Mutating a minibinder against a Neisseria periplasmic protein

The target is a periplasmic protein from Neisseria sp. 3986.

Target sequence: MKKTFTALLISAAAASPLAMAKDVNIAENTSGLPAAQVENIARAAMALGAKEPLVIQKSADGVRISGSDSAVCQVKLSQDANPKILNVSCKK

Starting binder sequence: SNLSDEEVIEIVRERVRRFIERYPEKFEDSSPSMYEFIIKFFLYEFKENGESATEETLEEYEDYLEDLLL

Predicted structure:
């Protein structure tokens, strides 16, 4: 049972069509990324201090995430169908 | 949550250090900022999930990091 930790937030989606924004408050997301990846990168930005609501926008090599507290995070992503986080950097 | 915040931080730092050392081809050239991000993300997830730092939860989170980063 190696994956029980990762099932904490996502596995209930089959019973409810609610937007994932209700667990992480995302005001706008124009990244085009899969929902699971959007949640992962949003939580990464929050871990580095960005405050909800978040705005997530596509950038040249990943996404830019803006928090309500003027925090701006750059997340560099791999070019895979299942993108991996290569780097996260935030400034306020 | 019978451990202090400082105790949890040190446990997580040690586990992250060992995690990175297991994948030297992936992380040997990583910047110090990537190391700090992994530690902060690990700690943030413990805090948000209300979990204790046990061997079981640390191993589960390491599996999550593998999916996220590797």
């Amino acid at each position: 049972m190696k994956k029980t930790f990762t099932a904490l937030l996502i596995s209930a989606a089959a019973a409810s069509p609610l937007a994932m924004a209700k667990d992480v408050n995302i005001a706008e997301n124009t990244s085009g990324l899969p929902a699971a990846q959007v949640e992962n990168i949003a939580r990464a930005a929050m871990a580095l201090g960005a405050k909800e609501p978040l705005v997530i926008q596509k950038s040249a090599d990943g996404v830019r995430i803006s928090g309500s507290d003027s925090a701006v995070c750059q997340v560099k992503l791999s070019q895979d169908a299942n993108p991996k986080i290569l780097n996260v950097s935030c400034k306020k | 949550s019978n451990l202090s915040d400082e105790e949890v931080i040190e446990i997580v730092r040690e586990r992250v250090r060992r995690f990175i050392e297991r994948y030297p081809e992936k992380f040997e050239d990583s910047s110090p900022s990537m190391y700090e991000f992994i530690i902060k993300f690990f700690l943030y997830e413990f805090k948000e999930n209300g979990e204790s730092a046990t061997e079981e939860t640390l191993e589960e989170y390491e599996d999550y990091l593998e999916d996220l980063l590797l």

Every structure and binding effect described here is computed, and none is measured.

1. Judged against the starting binder, our first baseline, the p.Phe41Asp mutant has a looser predicted hold on the target. Phe41, in the binder's second helix, only grazes target Ala47, yet with aspartate the binder cannot be placed reliably. A charge is probably unwelcome beside this nonpolar spot. Phe41 stays.

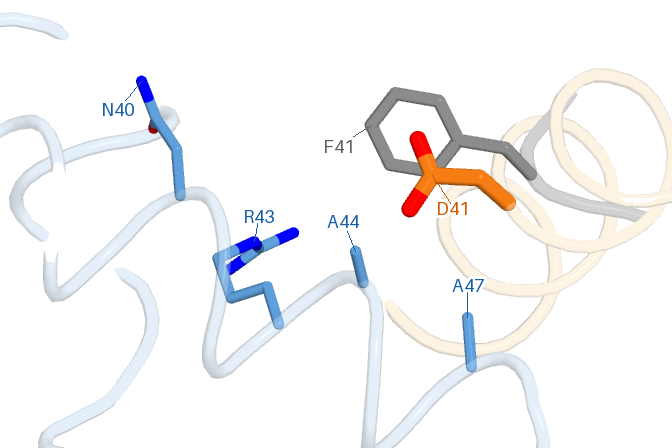
Binder mutation p.Phe41Asp, with the old side chain gray, the new one orange, and target Asn40, Arg43, Ala44 and Ala47 blue. In every panel, a dashed line is a polar contact in that particular model; the text follows the consensus of the predictions, so the two can differ.

2. For the binder carrying p.Leu68Glu, modelled association is disfavored relative to the baseline. Leu68, in the binder's third helix, rests against target Asn40 and Ile85 and forms a backbone-to-backbone hydrogen bond with the latter. Glutamate leaves no dependable binding arrangement, plausibly because burying a carboxylate against isoleucine is costly.

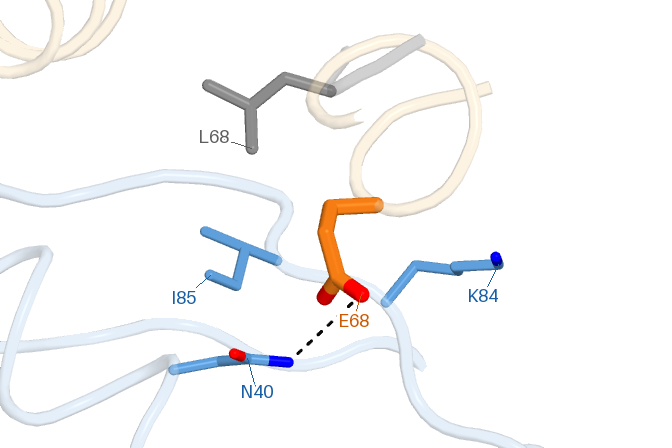
Mutation p.Leu68Glu with target Asn40, Lys84 and Ile85.

3. When you put p.Asp63Ser, p.Leu68Gln and p.Leu69Phe into the third helix, predicted affinity falls. The binder moves, and its residue 63 loses contact with target Lys2. Binder Gln68 keeps the backbone bond and adds a hydrogen bond to target Asn40, while Phe69 still meets target Ile85. An extra hydrogen bond does not guarantee a better design.

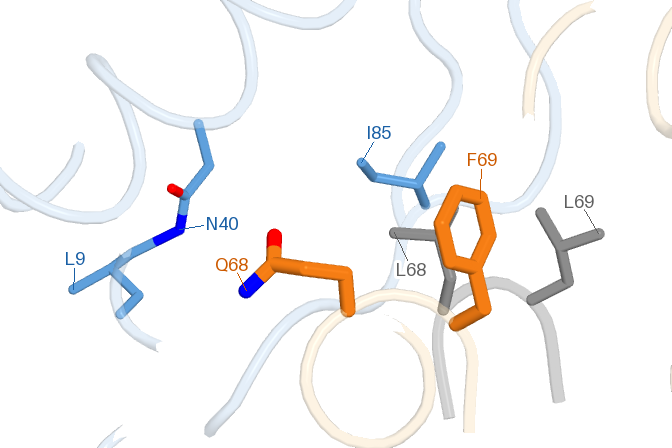
Mutations p.Leu68Gln and p.Leu69Phe with target Leu9, Asn40 and Ile85.

4. The mutant with p.Lys40Leu, p.Tyr44Phe and p.Tyr61Trp shows a large loss in computed affinity. In the baseline, binder Lys40 lies against target Leu48, Tyr44 against target Met46 and Ala47, and Tyr61 against target Phe5. The replacements are all more hydrophobic, but the mutant has no trustworthy placement, and the blame cannot be divided.

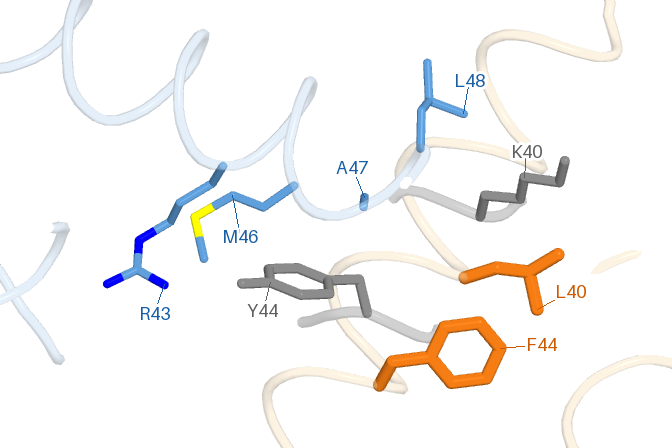
Mutations p.Tyr44Phe and p.Lys40Leu, overlaid on the earlier pose, with target Arg43, Met46, Ala47 and Leu48.

5. Compared with the baseline, p.Lys26Arg gives a firmer predicted hold. The lysine, in a binder loop, has no lasting partner on the target, whereas arginine hydrogen-bonds to the backbone of target Ile85 and Leu86. Its guanidinium group offers several donors, which likely suits neighboring carbonyls. Binder Phe41 also settles against target Ala47. This mutant becomes the baseline.

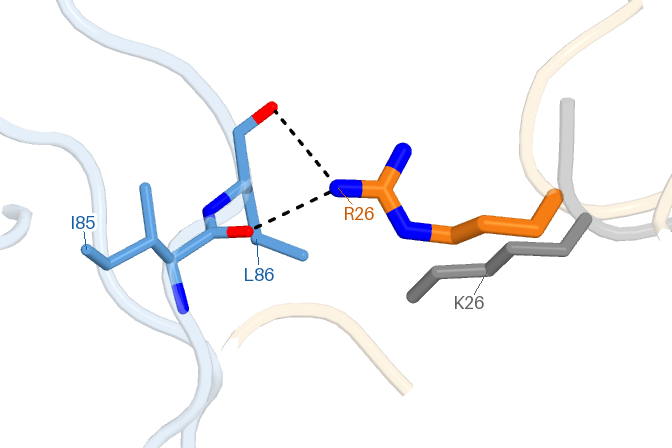
Mutation p.Lys26Arg with target Ile85 and Leu86.

6. With p.Phe37Pro, p.Phe41Tyr and p.Leu70Val, modelled association is strongly disfavored. Binder Phe37 covers target Ala44, Leu48 and Val88, Phe41 now lies along target Arg43, Ala44 and Ala47, and the terminal Leu70 brushes target Lys84. The mutant finds no reliable fit. Proline is the natural suspect, since it removes a ring and tends to break helices, but it is not tested alone.

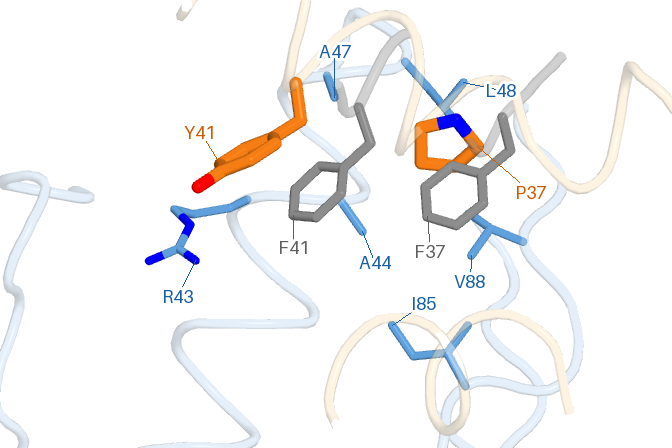
Mutations p.Phe41Tyr and p.Phe37Pro, overlaid on the earlier pose, with target Arg43, Ala44, Ala47, Leu48 and Val88.

7. Introduce p.Ile9Leu, p.Ser30Asn and p.Leu68Met, and predicted affinity rises. Binder positions 9, in the first helix, and 30, in a loop, have no persistent target contact before or after. Met68 preserves leucine's interactions with target Asn40 and Ile85. The binder repositions, and its Phe41 leaves target Arg43 and Ala44. These contacts do not explain the gain. All three mutations enter the baseline.

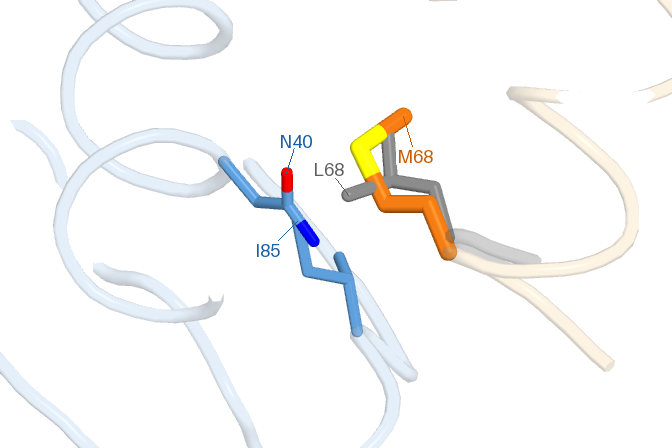
Mutation p.Leu68Met, with the old binder overlaid on the new pose, beside target Asn40 and Ile85.

8. The combination p.Lys40Arg, p.Glu56Asp and p.Tyr64Met brings essentially no change in computed affinity. Binder Arg40 stays against target Leu48 and adds a hydrogen bond to its backbone, while position 56 remains unengaged. Met64 retains target Arg43 but gives up tyrosine's contacts with target Pro17 and Leu18 and its hydrogen bond to target Asn40. As the binder moves, its Met34 loses target Asn87. Gains and losses may cancel, and the baseline stands.

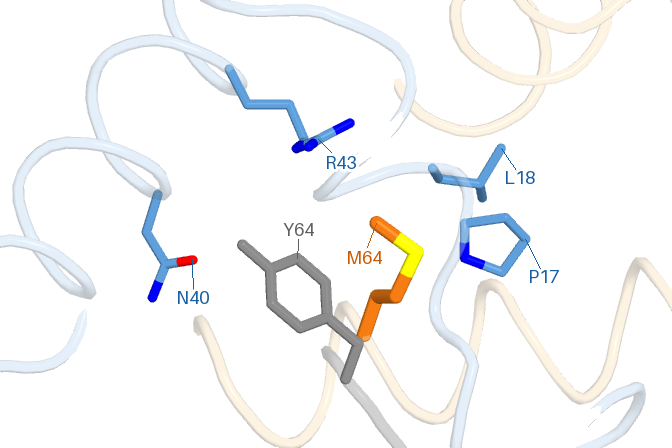
Mutation p.Tyr64Met with target Pro17, Leu18, Asn40 and Arg43.

9. Set beside the baseline, the p.Phe37Met mutant has a looser predicted grip. Phenylalanine spans target Ala44, Leu48 and Val88, but methionine reaches only Leu48. The displaced binder gains a salt bridge from its Glu45 to target Lys22, which does not compensate. This patch seems to need the breadth of a ring as well as hydrophobicity.

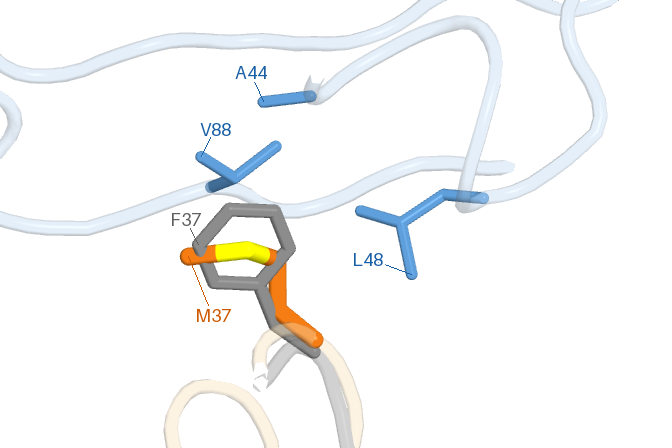
Mutation p.Phe37Met with target Ala44, Leu48 and Val88.

10. For the binder carrying p.Ser33Asp, p.Glu56Tyr and p.Glu60Ala, computed association is much less favorable. Binder residue 33 skims target Asn87 either way, residue 56 stays unengaged, and Ala60 gains only glancing contact with target Pro17 and Leu18. The binder sits differently, but these small contact changes do not account for so large a loss.

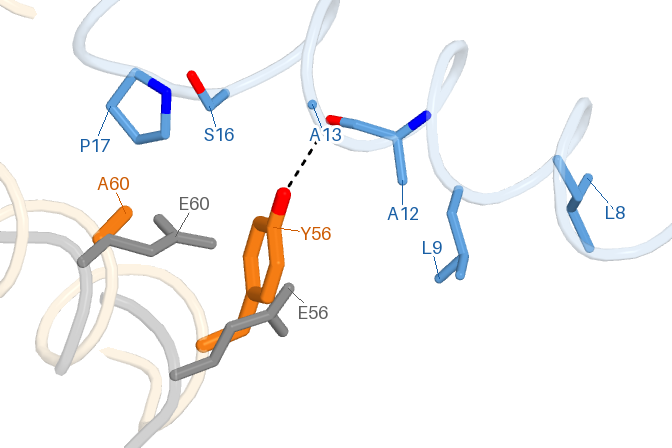
Mutations p.Glu60Ala and p.Glu56Tyr with target Leu8, Leu9, Ala12, Ala13, Ser16 and Pro17.

11. When you put p.Arg26Val into the binder, predicted affinity falls steeply. Valine loses arginine's hydrogen bonds to the backbone of target Ile85 and Leu86, along with its packing against Leu86. Binder Met34 picks up target Leu86 in the altered arrangement, without rescuing it. Together with mutant 5, this suggests that the loop needs both arginine's reach and its array of donors.

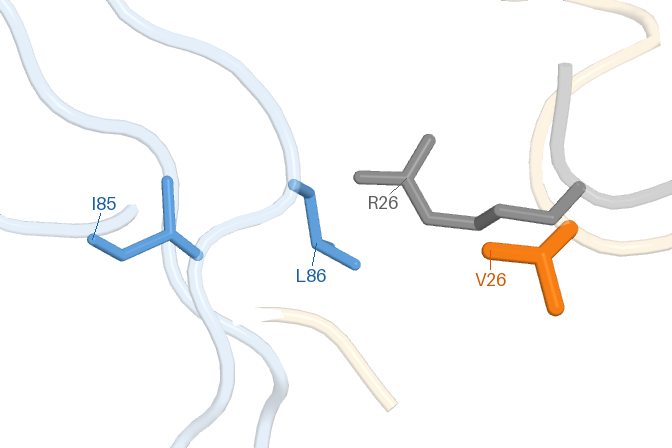
Mutation p.Arg26Val with target Ile85 and Leu86.

12. Mutant p.Glu56Pro shows a large loss in modelled affinity. Binder Glu56 has no stable target contact to lose, yet the complex becomes uncertain. Proline lacks the backbone hydrogen-bond donor that a helix uses, so it may distort the third helix, which carries Tyr64 and Met68 to the target.

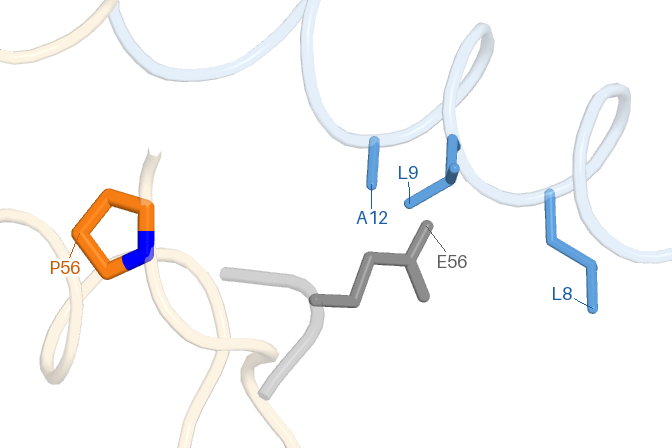
Mutation p.Glu56Pro, overlaid on the earlier pose, with target Leu8, Leu9 and Ala12.

13. Against the baseline, the mutant with p.Glu45Trp, p.Glu56Leu and p.Met68Trp has a far looser predicted hold. It removes the binder glutamate that forms a salt bridge with target Arg43, and puts a bulky ring where Met68 fits against target Asn40 and Ile85. No convincing complex emerges. Lost charge pairing and crowding are both plausible causes, and position 56 may contribute.

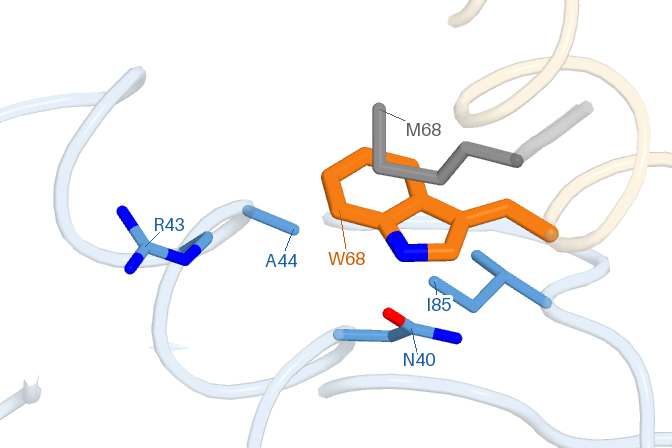
Mutation p.Met68Trp with target Asn40, Arg43, Ala44 and Ile85.

14. With p.Glu48Trp, p.Glu56Met and p.Met68Trp, modelled association is heavily disfavored. Binder Glu48 has only a faint contact with target Lys22 to lose, and Glu45 is intact, yet placement is again unreliable. Suspicion falls on Trp68, shared with the previous mutant, although both also remove the charge at binder position 56.

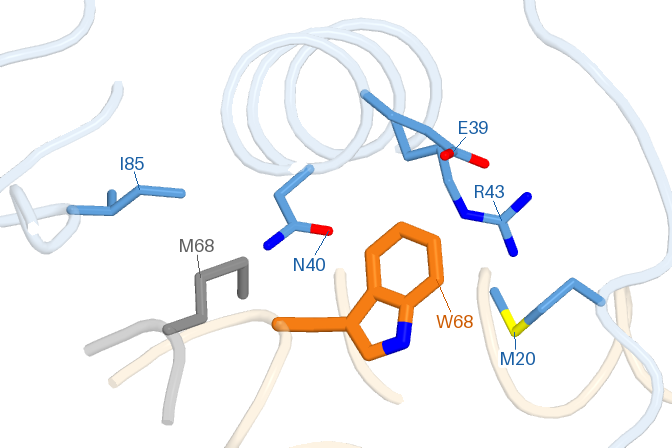
Mutation p.Met68Trp with target Met20, Glu39, Asn40, Arg43 and Ile85.

15. Add p.Glu45Gln, p.Glu56Ile and p.Glu60Pro, and expected affinity drops sharply. Neutral Gln45 trades the salt bridge with target Arg43 for light contact with it and target Leu18. Binder Pro60 meets target Leu18 but may strain its own helix. The binder shifts so that its Phe41 gains target Arg43 while its Tyr64 loses it. No single cause is isolated.

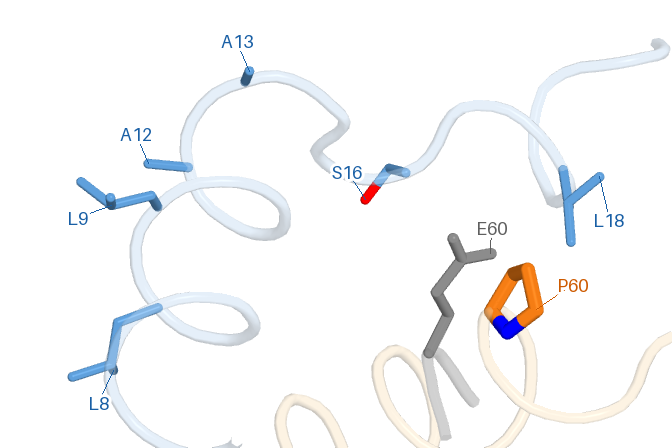
Mutation p.Glu60Pro with target Leu8, Leu9, Ala12, Ala13, Ser16 and Leu18.

16. Mutant p.Glu60His shows a gain in predicted affinity. Neither side chain at this third-helix position engages the target consistently, although the binder adjusts its seating. The contacts offer no explanation, so the effect may be indirect. His60 joins the baseline.

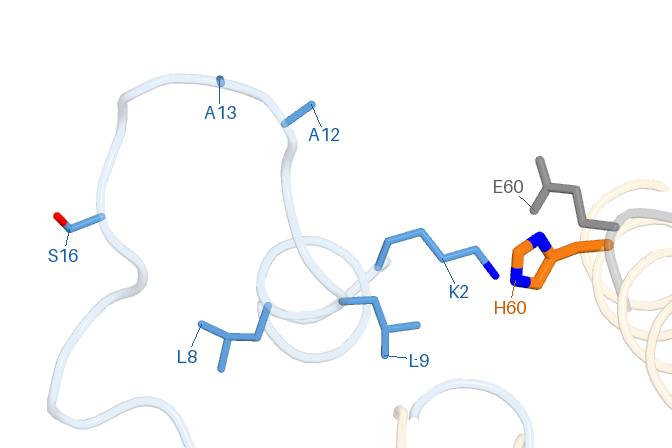
Mutation p.Glu60His with target Lys2, Leu8, Leu9, Ala12, Ala13 and Ser16.

17. Judged against this baseline, p.Met34Ser leaves a much looser predicted hold. Met34, in the binder's second helix, leans on target Asn87, a contact that serine fails to keep. The binder moves, and its Asn30 loses the hydrogen bond it has by now formed to the backbone of target Leu86. Methionine's long nonpolar side chain probably braces this edge of the interface.

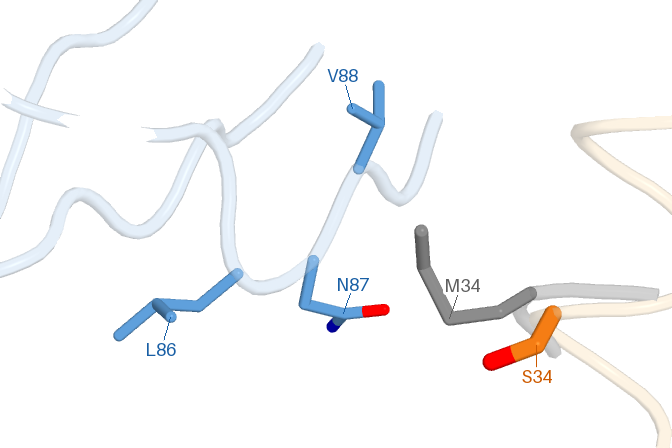
Mutation p.Met34Ser with target Leu86, Asn87 and Val88.

18. For the binder carrying p.Phe41Trp, p.Glu51Asp and p.Tyr64Met, computed association is strongly disfavored. In the baseline, Phe41 sits against target Ala47, loop residue Glu51 has no regular target partner, and Tyr64 hydrogen-bonds to target Asn40 while resting on target Arg43. The mutant cannot be positioned with confidence. Because Met64 is tolerated in mutant 8, an oversized Trp41 is the likelier cause, though the backgrounds differ.

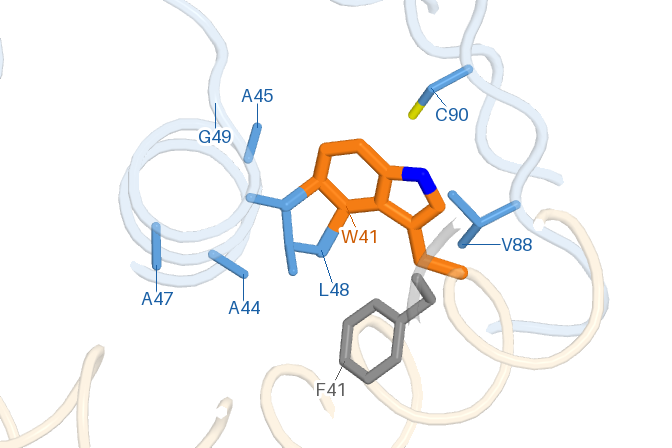
Mutation p.Phe41Trp with target Ala44, Ala47, Leu48 and Val88.

19. When you introduce p.Tyr44Arg, p.Asn49Thr and p.Asp67Lys, predicted affinity falls. Binder Arg44 still lies against target Met46 and Ala47, Lys67 keeps the backbone hydrogen bond to target Lys84, and residue 49 remains unengaged. The contacts leave the loss unexplained, though added positive charge near target Arg43 and Lys84 could matter. The baseline is retained.

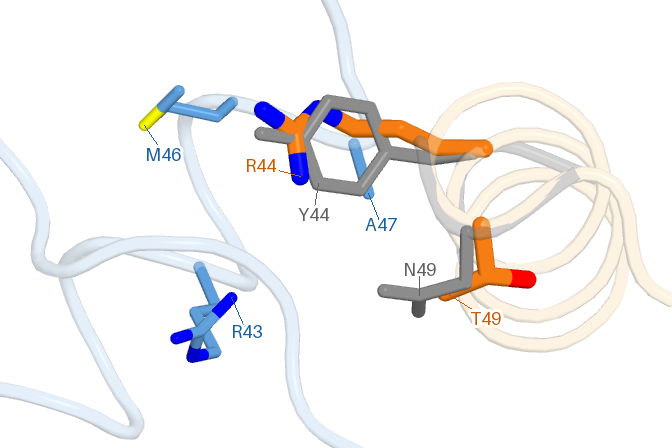
Mutations p.Tyr44Arg and p.Asn49Thr, with the old binder overlaid on the new pose, beside target Arg43, Met46 and Ala47.

The best design overall is mutant 16, which carries p.Ile9Leu, p.Lys26Arg, p.Ser30Asn, p.Glu60His and p.Leu68Met. It is predicted to bind far better than the starting design, and its interface is modelled with confidence.

Final binder sequence: SNLSDEEVLEIVRERVRRFIERYPERFEDNSPSMYEFIIKFFLYEFKENGESATEETLEHYEDYLEDMLL

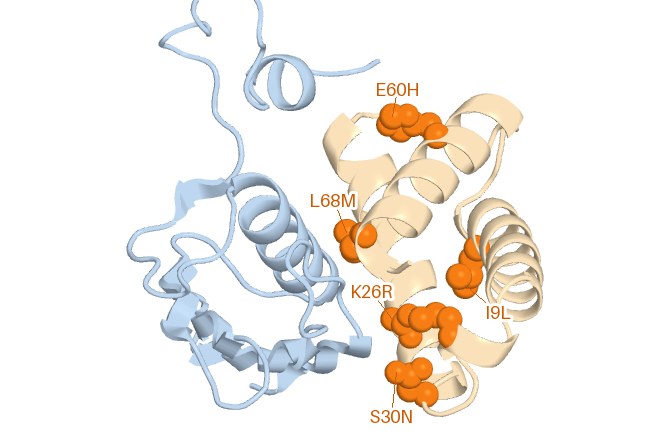
The whole final complex, with the target pale blue, the binder pale orange and the side chains that differ from the start as orange spheres.

The predictions favor a binder that covers the target's helical surface from Asn40 to Leu48 and also grips its loop and strand from Lys84 to Val88. On the helical surface they favor aromatic binder residues: Phe37 spanning target Ala44, Leu48 and nearby Val88, Phe41 on target Ala47, and Tyr44 on target Met46 and Ala47. Around these, binder Lys40 lies along target Leu48, acidic Glu45 pairs with target Arg43, and Tyr64 hydrogen-bonds to target Asn40, although none of these three is mutated alone.

Along the loop and strand, the predictions favor arginine at binder position 26 to bond with the target backbone, a long nonpolar methionine at 34, and methionine or leucine at 68 against target Ile85. Binder Asn30, Ser33 and Asp67 add hydrogen bonds, and Leu69 adds packing. Histidine is preferred to glutamate at binder position 60, for reasons the contacts do not reveal.

The single mutations argue against acidic residues at binder positions 41 and 68, short side chains at 26 and 34, replacing the ring at 37 with methionine, and proline at 56. Less certainly, the combined mutations argue against larger rings at 41, tryptophan at 68, losing the acids at 45 and 56, and proline elsewhere in the helices that face the target.